Nanobody variants against ATG12

The nanobody covers a face of the ubiquitin-like protein ATG12 where a helix lies beside beta strands, exposing aromatic side chains among several lysines.

The target sequence is: MSLSTEHNSATNSEQENQPDKVILLLKAAGNAPVMKKMKWSVSRKQKIHWVVDFIRKYISCAPSESLFLYVNQCFAPAMDAEIGSLYDCFSVEGKLILHYCKTQAWG

The starting nanobody is: EVQLVESGGGLVQPGRSLTLSCAASGSISSDQLMGWYRQAPGKQRELVAAIMEDATAYADSVKGRFTISRDNAKNSIYLQMNSLRPEDTALYYCARTVSYRKGIRYWGQGTQVTVSS

Modelled complex:
């Protein structure tokens, strides 16, 4: 409980959340390749379609291969949804968790 | 095909800074995954920092102290290393991942960083 009482010259309030970037945690599902580094700092202004393209590049998806993306295993976000907005609504412990897979969610 | 040449390593005292550079011999796309890895004696090679477009990632042990950057006009990436510690002593490699699926990655020869009194 001591963390709520800190108020020195170097306060905890100065820490991690940079307003212009958010942390994504990109987790593989199904047969998609697991990224060796799953946590990425990305601009709040990026859209979901950019994240899809980023993952496709990282795992070297062929143009004909599908990639599906889900927020917290709950829903597929719109391709034009802003990452910052999703982070504000759905982040957990300072991270927006996105699952990706090459097949639609478990059939 | 594309060669990577690291430079900027050396012997420094704890708390000091170094900047590593990695120059590619040919054109590299900003959407290719570039990174810095390090290997200390007796340990496995580990990722230190990675960059692809405007996204960056860091090992937990260097976050807040190291900064990766890219200069596309010079076909180069850099690693600014601040507040160096003895445990940062390692051979540092630049790497370019051409195909993650096929495991095709190109490495430089490495540059030694030694942090010691």
């Amino acid at each position: 409980m001591s963390l709520s009482t800190e108020h020195n010259s170097a306060t905890n309030s100065e820490q991690e959340n940079q307003p212009d970037k958010v942390i994504l945690l990109l987790k593989a599902a199904g047969n998609a390749p697991v990224m060796k580094k799953m946590k990425w700092s990305v601009s709040r202004k990026q859209k979901i379609h950019w994240v899809v393209d980023f993952i496709r590049k990282y795992i070297s998806c062929a143009p004909s291969e599908s990639l599906f993306l889900y927020v917290n295993q709950c829903f597929a976000p719109a391709m034009d949804a802003e990452i910052g907005s999703l982070y504000d609504c759905f982040s957990v412990e300072g991270k927006l968790i996105l699952h990706y897979c090459k097949t639609q969610a478990w059939g | 095909e594309v060669q990577l040449v690291e430079s900027g390593g050396g012997l420094v005292q704890p708390g000091r800074s170094l900047t590593l550079s990695c120059a590619a011999s040919g054109s590299i796309s900003s959407d290719q995954l570039m990174g810095w890895y390090r290997q200390a004696p007796g340990k496995q090679r580990e990722l230190v920092a990675a960059i692809m477009e405007d996204a960056t990632a860091y090992a937990d042990s260097v976050k807040g102290r190291f900064t990766i950057s890219r200069d596309n006009a010079k076909n180069s990436i850099y690693l600014q290393m601040n507040s160096l510690r003895p445990e940062d002593t390692a051979l540092y490699y630049c790497a370019r991942t051409v195909s993650y699926r096929k495991g095709i990655r190109y490495w430089g020869q490495g540059t030694q960083v030694t942090v010691s009194s």

Every structure and outcome here is computed, by comparing predicted interfaces, and none is measured. Numbering runs sequentially along each chain and follows no antibody scheme.

At the start, the binder's CDR2 lies across target Trp40, Trp50 and Phe54, while CDR1 reaches target Lys57 and Tyr58, and CDR3 reaches target Ser60. Each mutant is made from the best nanobody so far, called the incumbent.

What does A59K/Y100L do? Predicted binding is essentially unchanged, so the incumbent stays. In CDR2, Lys59 only grazes target Lys37, as alanine does. In CDR3, Tyr100's backbone hydrogen bond to target Ser60 gives way to leucine resting against target Tyr58, and the pose shifts. The new contact may offset the lost one.

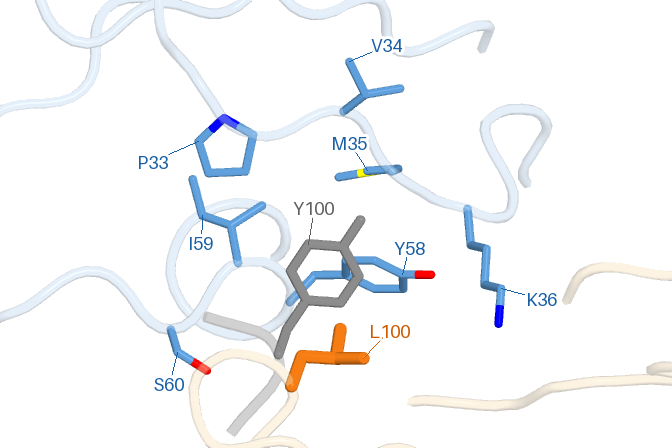
Y100L, with the old side chain gray, the new one orange, and target residues including Lys36, Tyr58 and Ser60 blue. Dashes in these pictures mark polar contacts in a single prediction; some don't hold up in repeat predictions, and the text doesn't count them.

How does T56Q/A57P fare? It is strongly disfavored by the calculation. In the incumbent's CDR2, Thr56 bonds backbone to backbone with target Ser41, and Ala57 touches target Lys37 and Trp40. The mutant cannot be placed reliably. Proline restricts the backbone and may disrupt this pairing, though glutamine's share is unknown.

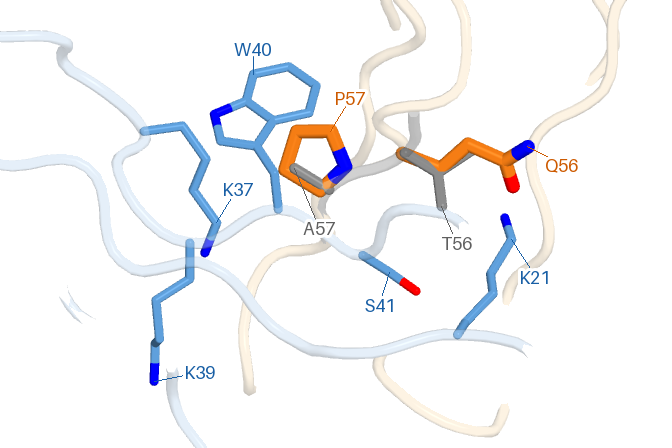
T56Q/A57P laid onto the incumbent's pose, near target Lys37, Trp40 and Ser41.

What follows from Y58F/S99G? The pair is predicted to be tolerated, but is not kept. CDR2 residue 58 bonds to target Lys37 through its backbone, which needs no tyrosine hydroxyl. CDR3 residue 99 remains at the fringe, and binder Tyr100 loses its bond to target Ser60 at little apparent cost.

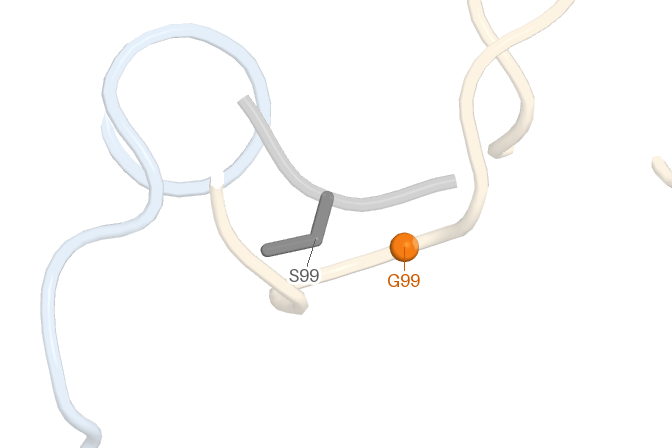
S99G, with the old binder laid onto the new pose and no target residue close enough to draw.

How does M52F/A55M compare? It is predicted to weaken binding. In the incumbent's CDR2, Met52 rests on Phe54 and Lys57 of the target helix, and Ala55 on target Trp50. A rigid ring and a longer side chain may crowd this patch, but the mutant's placement is too uncertain to show it.

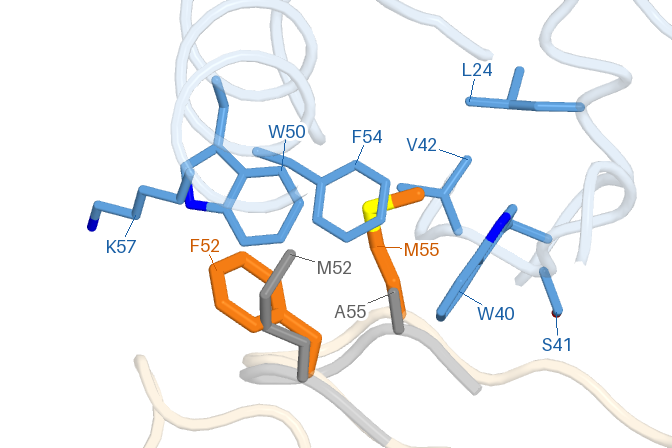
M52F/A55M among target Trp40, Trp50, Phe54 and Lys57.

What about L33Y/T56G? Predicted binding is reduced, and no dependable pose emerges. Leu33 in CDR1 sits against target Trp40 and Tyr58, where tyrosine may be too bulky. Glycine could also loosen the CDR2 backbone that pairs with target Ser41. Either mutation could be responsible.

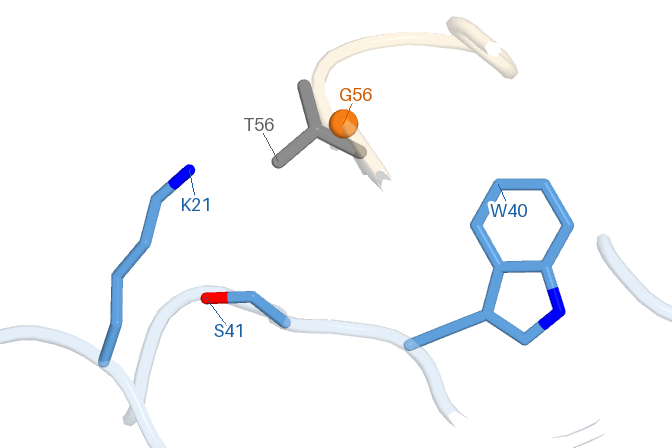
T56G laid onto the incumbent's pose, near target Lys21, Trp40 and Ser41.

What is the effect of A57G/R105K? This is a predicted gain, and the mutant becomes the incumbent. Where Ala57 presses on target Lys37 and Trp40, glycine only skims target residues 38 to 40. In CDR3, Lys105 brushes target Tyr58 and Ser60, whereas arginine has no lasting contact.

The pose shifts: framework Glu46 forms a salt bridge with target Lys36, and framework Leu47 moves from target Lys37 to Met38 and Tyr58. Binder Asp31 gives up its salt bridge to target Lys57, and binder Asp54 its bond to target Gln46. Removing a methyl group plausibly lets the framework settle closer, although R105K may contribute.

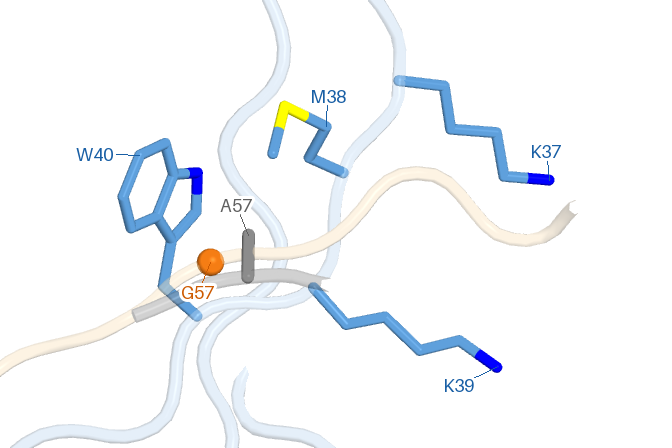
A57G beside target Lys37, Met38, Lys39 and Trp40.

What happens with D54E/G57W? The pair is predicted to be damaging. CDR2 residue 54 leaves target Lys21 for Gln46 and Trp50, while Trp57 leans on target Lys37 and Trp40. The binder moves, gaining a salt bridge from its Glu53 to target Lys57 but losing the framework contacts with target Lys36 and Met38. Bulk at 57 may prop the framework away.

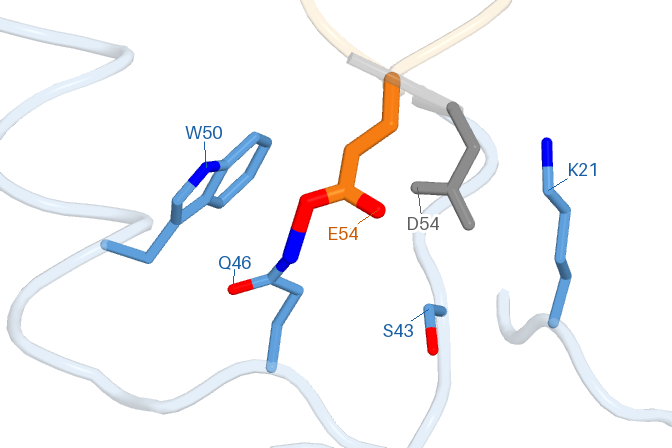
D54E near target Lys21, Ser43, Gln46 and Trp50.

And G57L/T97E? The result is a predicted loss. Leu57 meets target Lys37 and Trp40, the pose shifts, and the same framework contacts vanish, as does binder Asp31's backbone bond to target Lys57. The repetition suggests that size at 57 matters, though CDR3 residue 97 also loses its light touch on target Lys57.

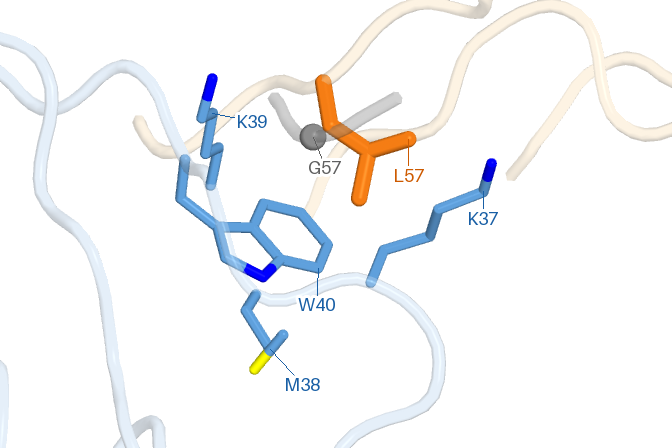
G57L beside target Lys37, Met38, Lys39 and Trp40.

Where does A50M/D54K lead? Predicted binding is greatly reduced, with no trustworthy placement. In the incumbent's CDR2, Ala50 lies against target Trp40, and Asp54 contacts target Lys21, bonding to it through the backbone. Methionine may not fit against the ring, and the new lysine may repel the target's.

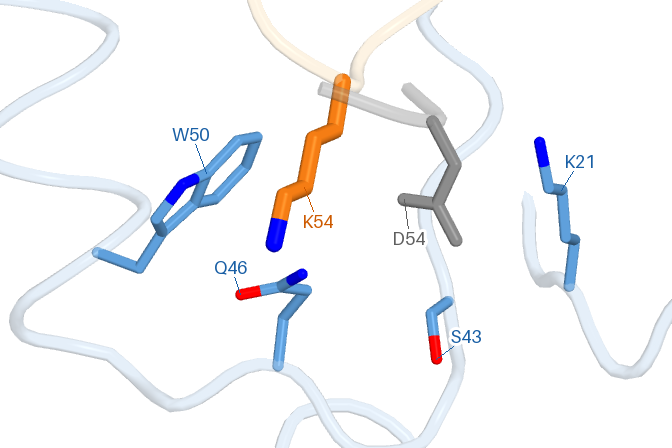
D54K near target Lys21, Ser43, Gln46 and Trp50.

How does T56E/G103E fare? It is favored by the calculation and becomes the incumbent. Glu56 keeps the backbone pairing with target Ser41, while CDR3 residue 103 loses its backbone bond to target Ser60. Elsewhere, binder Tyr58 pairs with the backbone of target Lys39, binder Asp60 forms a salt bridge with target Lys37, and binder Leu33 meets target Trp40. Negative charge may suit this lysine-rich face, but neither new glutamate forms a salt bridge itself.

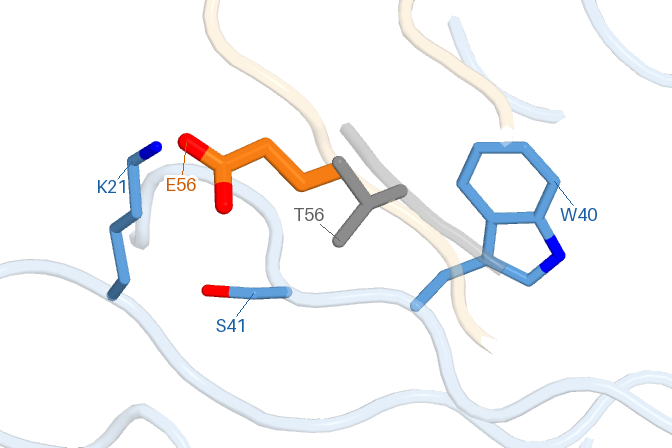
T56E near target Lys21, Trp40 and Ser41.

What does Q32D/K102P do? Predicted binding is improved, and both mutations are carried forward. CDR1 residue 32 makes no persistent contact in either form. Nor does Lys102 in CDR3, but proline there nestles against target Arg56, Lys57 and Pro63. Binder Glu53 gains a bond to target Gln46, while the contacts just acquired by binder Leu33, Tyr58 and Asp60 lapse. Proline's fit is a plausible cause, though both mutations also make the binder more negative.

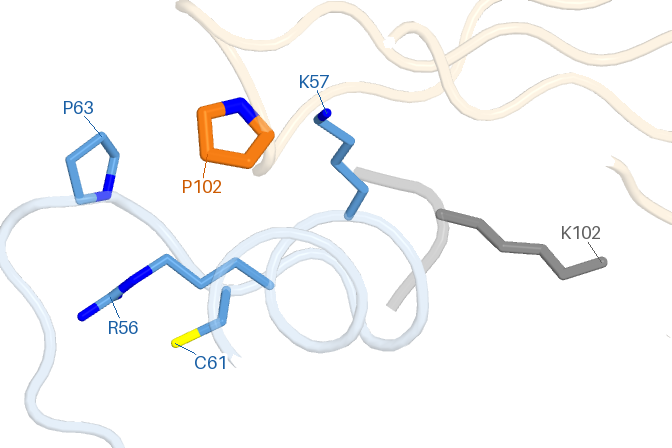
K102P near target Arg56, Lys57 and Pro63, with the old binder laid onto the new pose.

What comes of M52L/E53D? A large predicted loss follows. Binder Met52 spans target Trp50, Phe54 and Lys57, whereas leucine reaches only Phe54. Binder Glu53 hydrogen-bonds to target Gln46 and Trp50, whereas aspartate merely rests against Trp50. Both replacements keep the general chemistry but appear to lack reach, and new salt bridges elsewhere do not compensate.

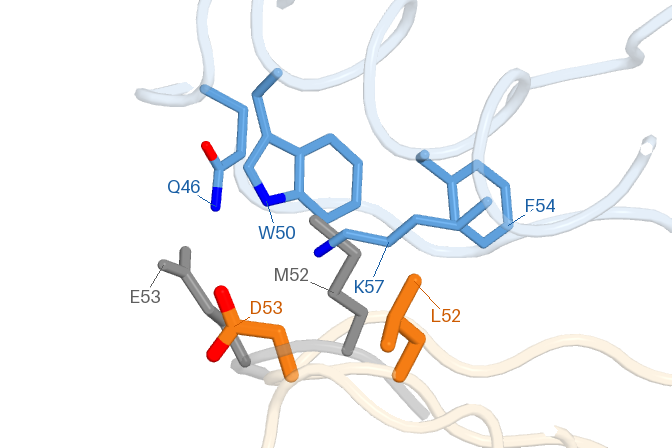
M52L/E53D beside target Gln46, Trp50, Phe54 and Lys57.

How does A50W/E53V compare? It is predicted to be severely damaging, and its pose is unresolved. Tryptophan at binder position 50 probably collides with target Trp40, while a valine side chain cannot make Glu53's hydrogen bonds to target Gln46 and Trp50. The two effects cannot be separated.

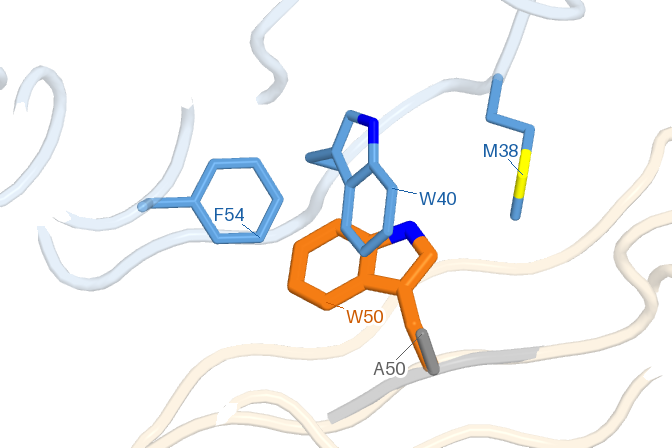
A50W laid onto the incumbent's pose, near target Met38, Trp40 and Phe54.

What about A55G/E103L? The calculation strongly disfavors it. Binder Ala55 fits against target Val42 and Trp50, which glycine hardly reaches, and binder Glu53 loses its bond to that tryptophan. Residue 103, which in this incumbent touches target Ala62, moves as leucine onto target Arg56, Lys57 and Ser60. The missing methyl group may unseat CDR2, though the lost charge could also matter.

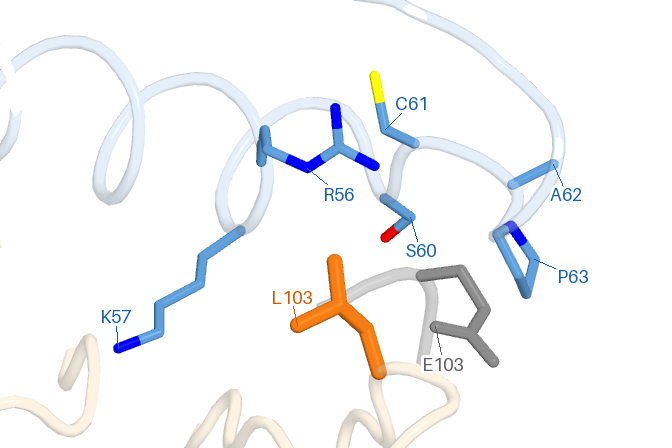
E103L near target Arg56, Lys57, Ser60 and Ala62.

What is the effect of E53G/E103Y? It is predicted to weaken binding. Gly53 offers nothing in place of glutamate's hydrogen bonds. Tyr103 spreads along the target loop from Ser60 to Pro63, but binder Pro102 loses touch with target Arg56 and Pro63. The added aromatic contact seemingly fails to repay these losses.

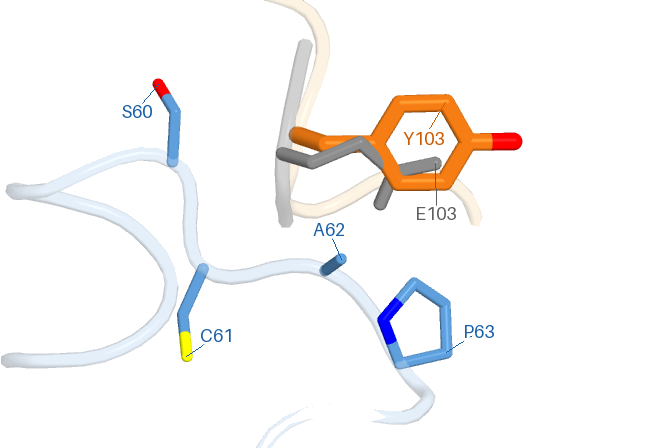
E103Y beside target Ser60, Cys61, Ala62 and Pro63.

And D31E/E103N? Predicted binding is about the same, and the incumbent stands. CDR1 residue 31 keeps its backbone bond to target Lys57, and Asn103 touches target Ala62 as glutamate does. A charge at 103 therefore looks dispensable.

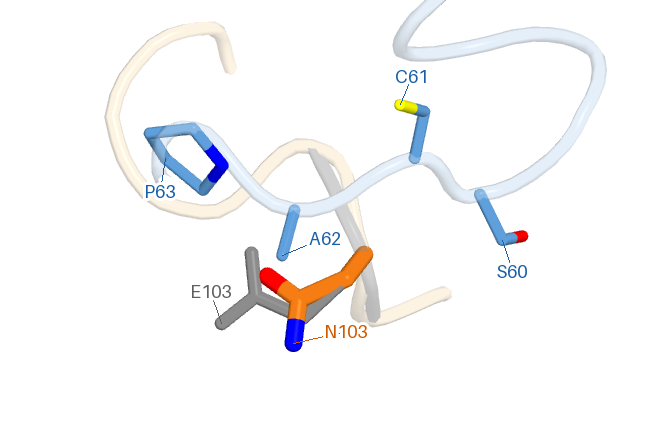
E103N beside target Ser60, Cys61, Ala62 and Pro63.

What happens with P102E/K105R? It is disfavored by the calculation. Glu102 gives up proline's seat on target Arg56 and Lys57 and only grazes Pro63, and binder Ser99 loses a bond to target Lys57. Arg105 bonds to the backbone of target Lys57 and Tyr58, which lysine only brushes. Shape may matter more than charge at 102, although a cost from arginine cannot be excluded.

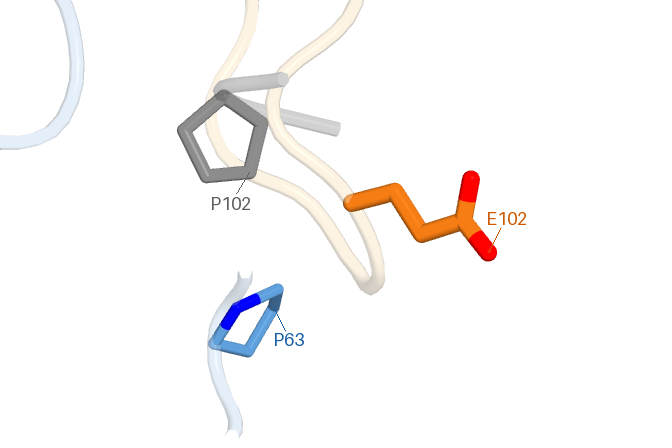
P102E near target Pro63, with the old binder laid onto the new pose.

How does M52S/G57W fare? Predicted binding is sharply reduced, and the mutant has no reliable pose. Serine is probably too short and polar to replace binder Met52 on the target helix, while tryptophan again puts bulk beside target Trp40.

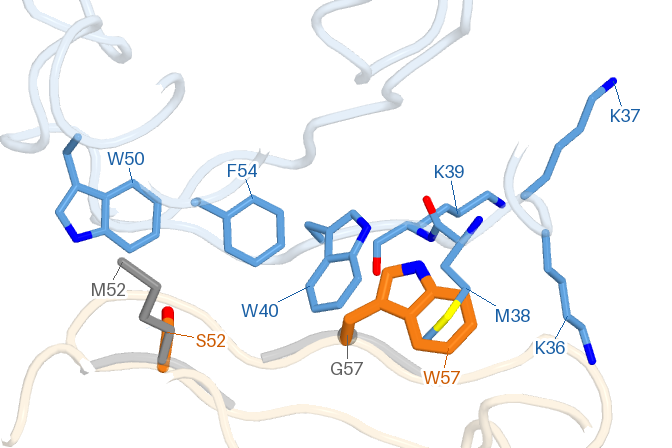
M52S/G57W laid onto the incumbent's pose, near target Lys37, Trp40, Trp50 and Phe54.

The best design overall carries Q32D/T56E/A57G/K102P/G103E/R105K. Its interface is confidently modelled, and its predicted binding is greatly improved over the start.

Its sequence is: EVQLVESGGGLVQPGRSLTLSCAASGSISSDDLMGWYRQAPGKQRELVAAIMEDAEGYADSVKGRFTISRDNAKNSIYLQMNSLRPEDTALYYCARTVSYRPEIKYWGQGTQVTVSS

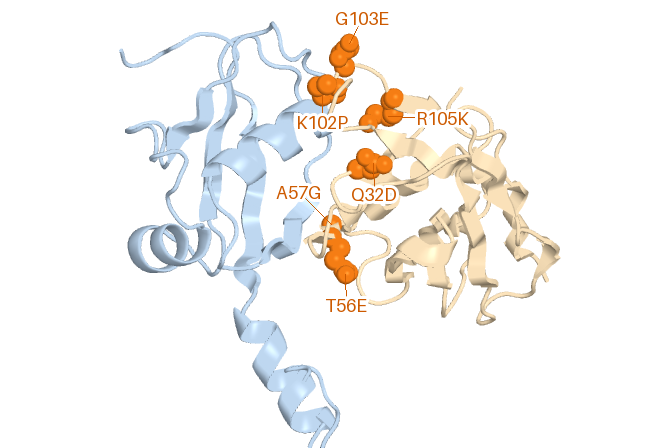
The whole final complex, with the target pale blue, the binder pale orange and side chains that differ from the start as orange spheres.

Since the mutations come in pairs, preferences at single positions are inferences. The predictions favor a CDR2 fitted closely to the target's aromatic patch: a small Ala50 against target Trp40, a long, flexible Met52 across target Trp50, Phe54 and Lys57, and Ala55 against target Val42 and Trp50. They also favor Glu53 reaching target Gln46 and Trp50, Asp54 beside target Lys21, and a backbone at 56 that pairs with target Ser41. Glycine at 57 appears to let framework Glu46 and Leu47 engage target Lys36 and Met38.

Around this core, the favored design sets hydrophobic Leu33 on the target helix and Pro102 against target Arg56, Lys57 and Pro63, with added negative charge overall. Binder positions 31, 58 and 103 accept some variation. The predictions argue against bulk at binder positions 50 and 57, proline at 57, shorter side chains at 52 and 53, a positive charge at 54, and either enlarging or removing the methyl group at 55.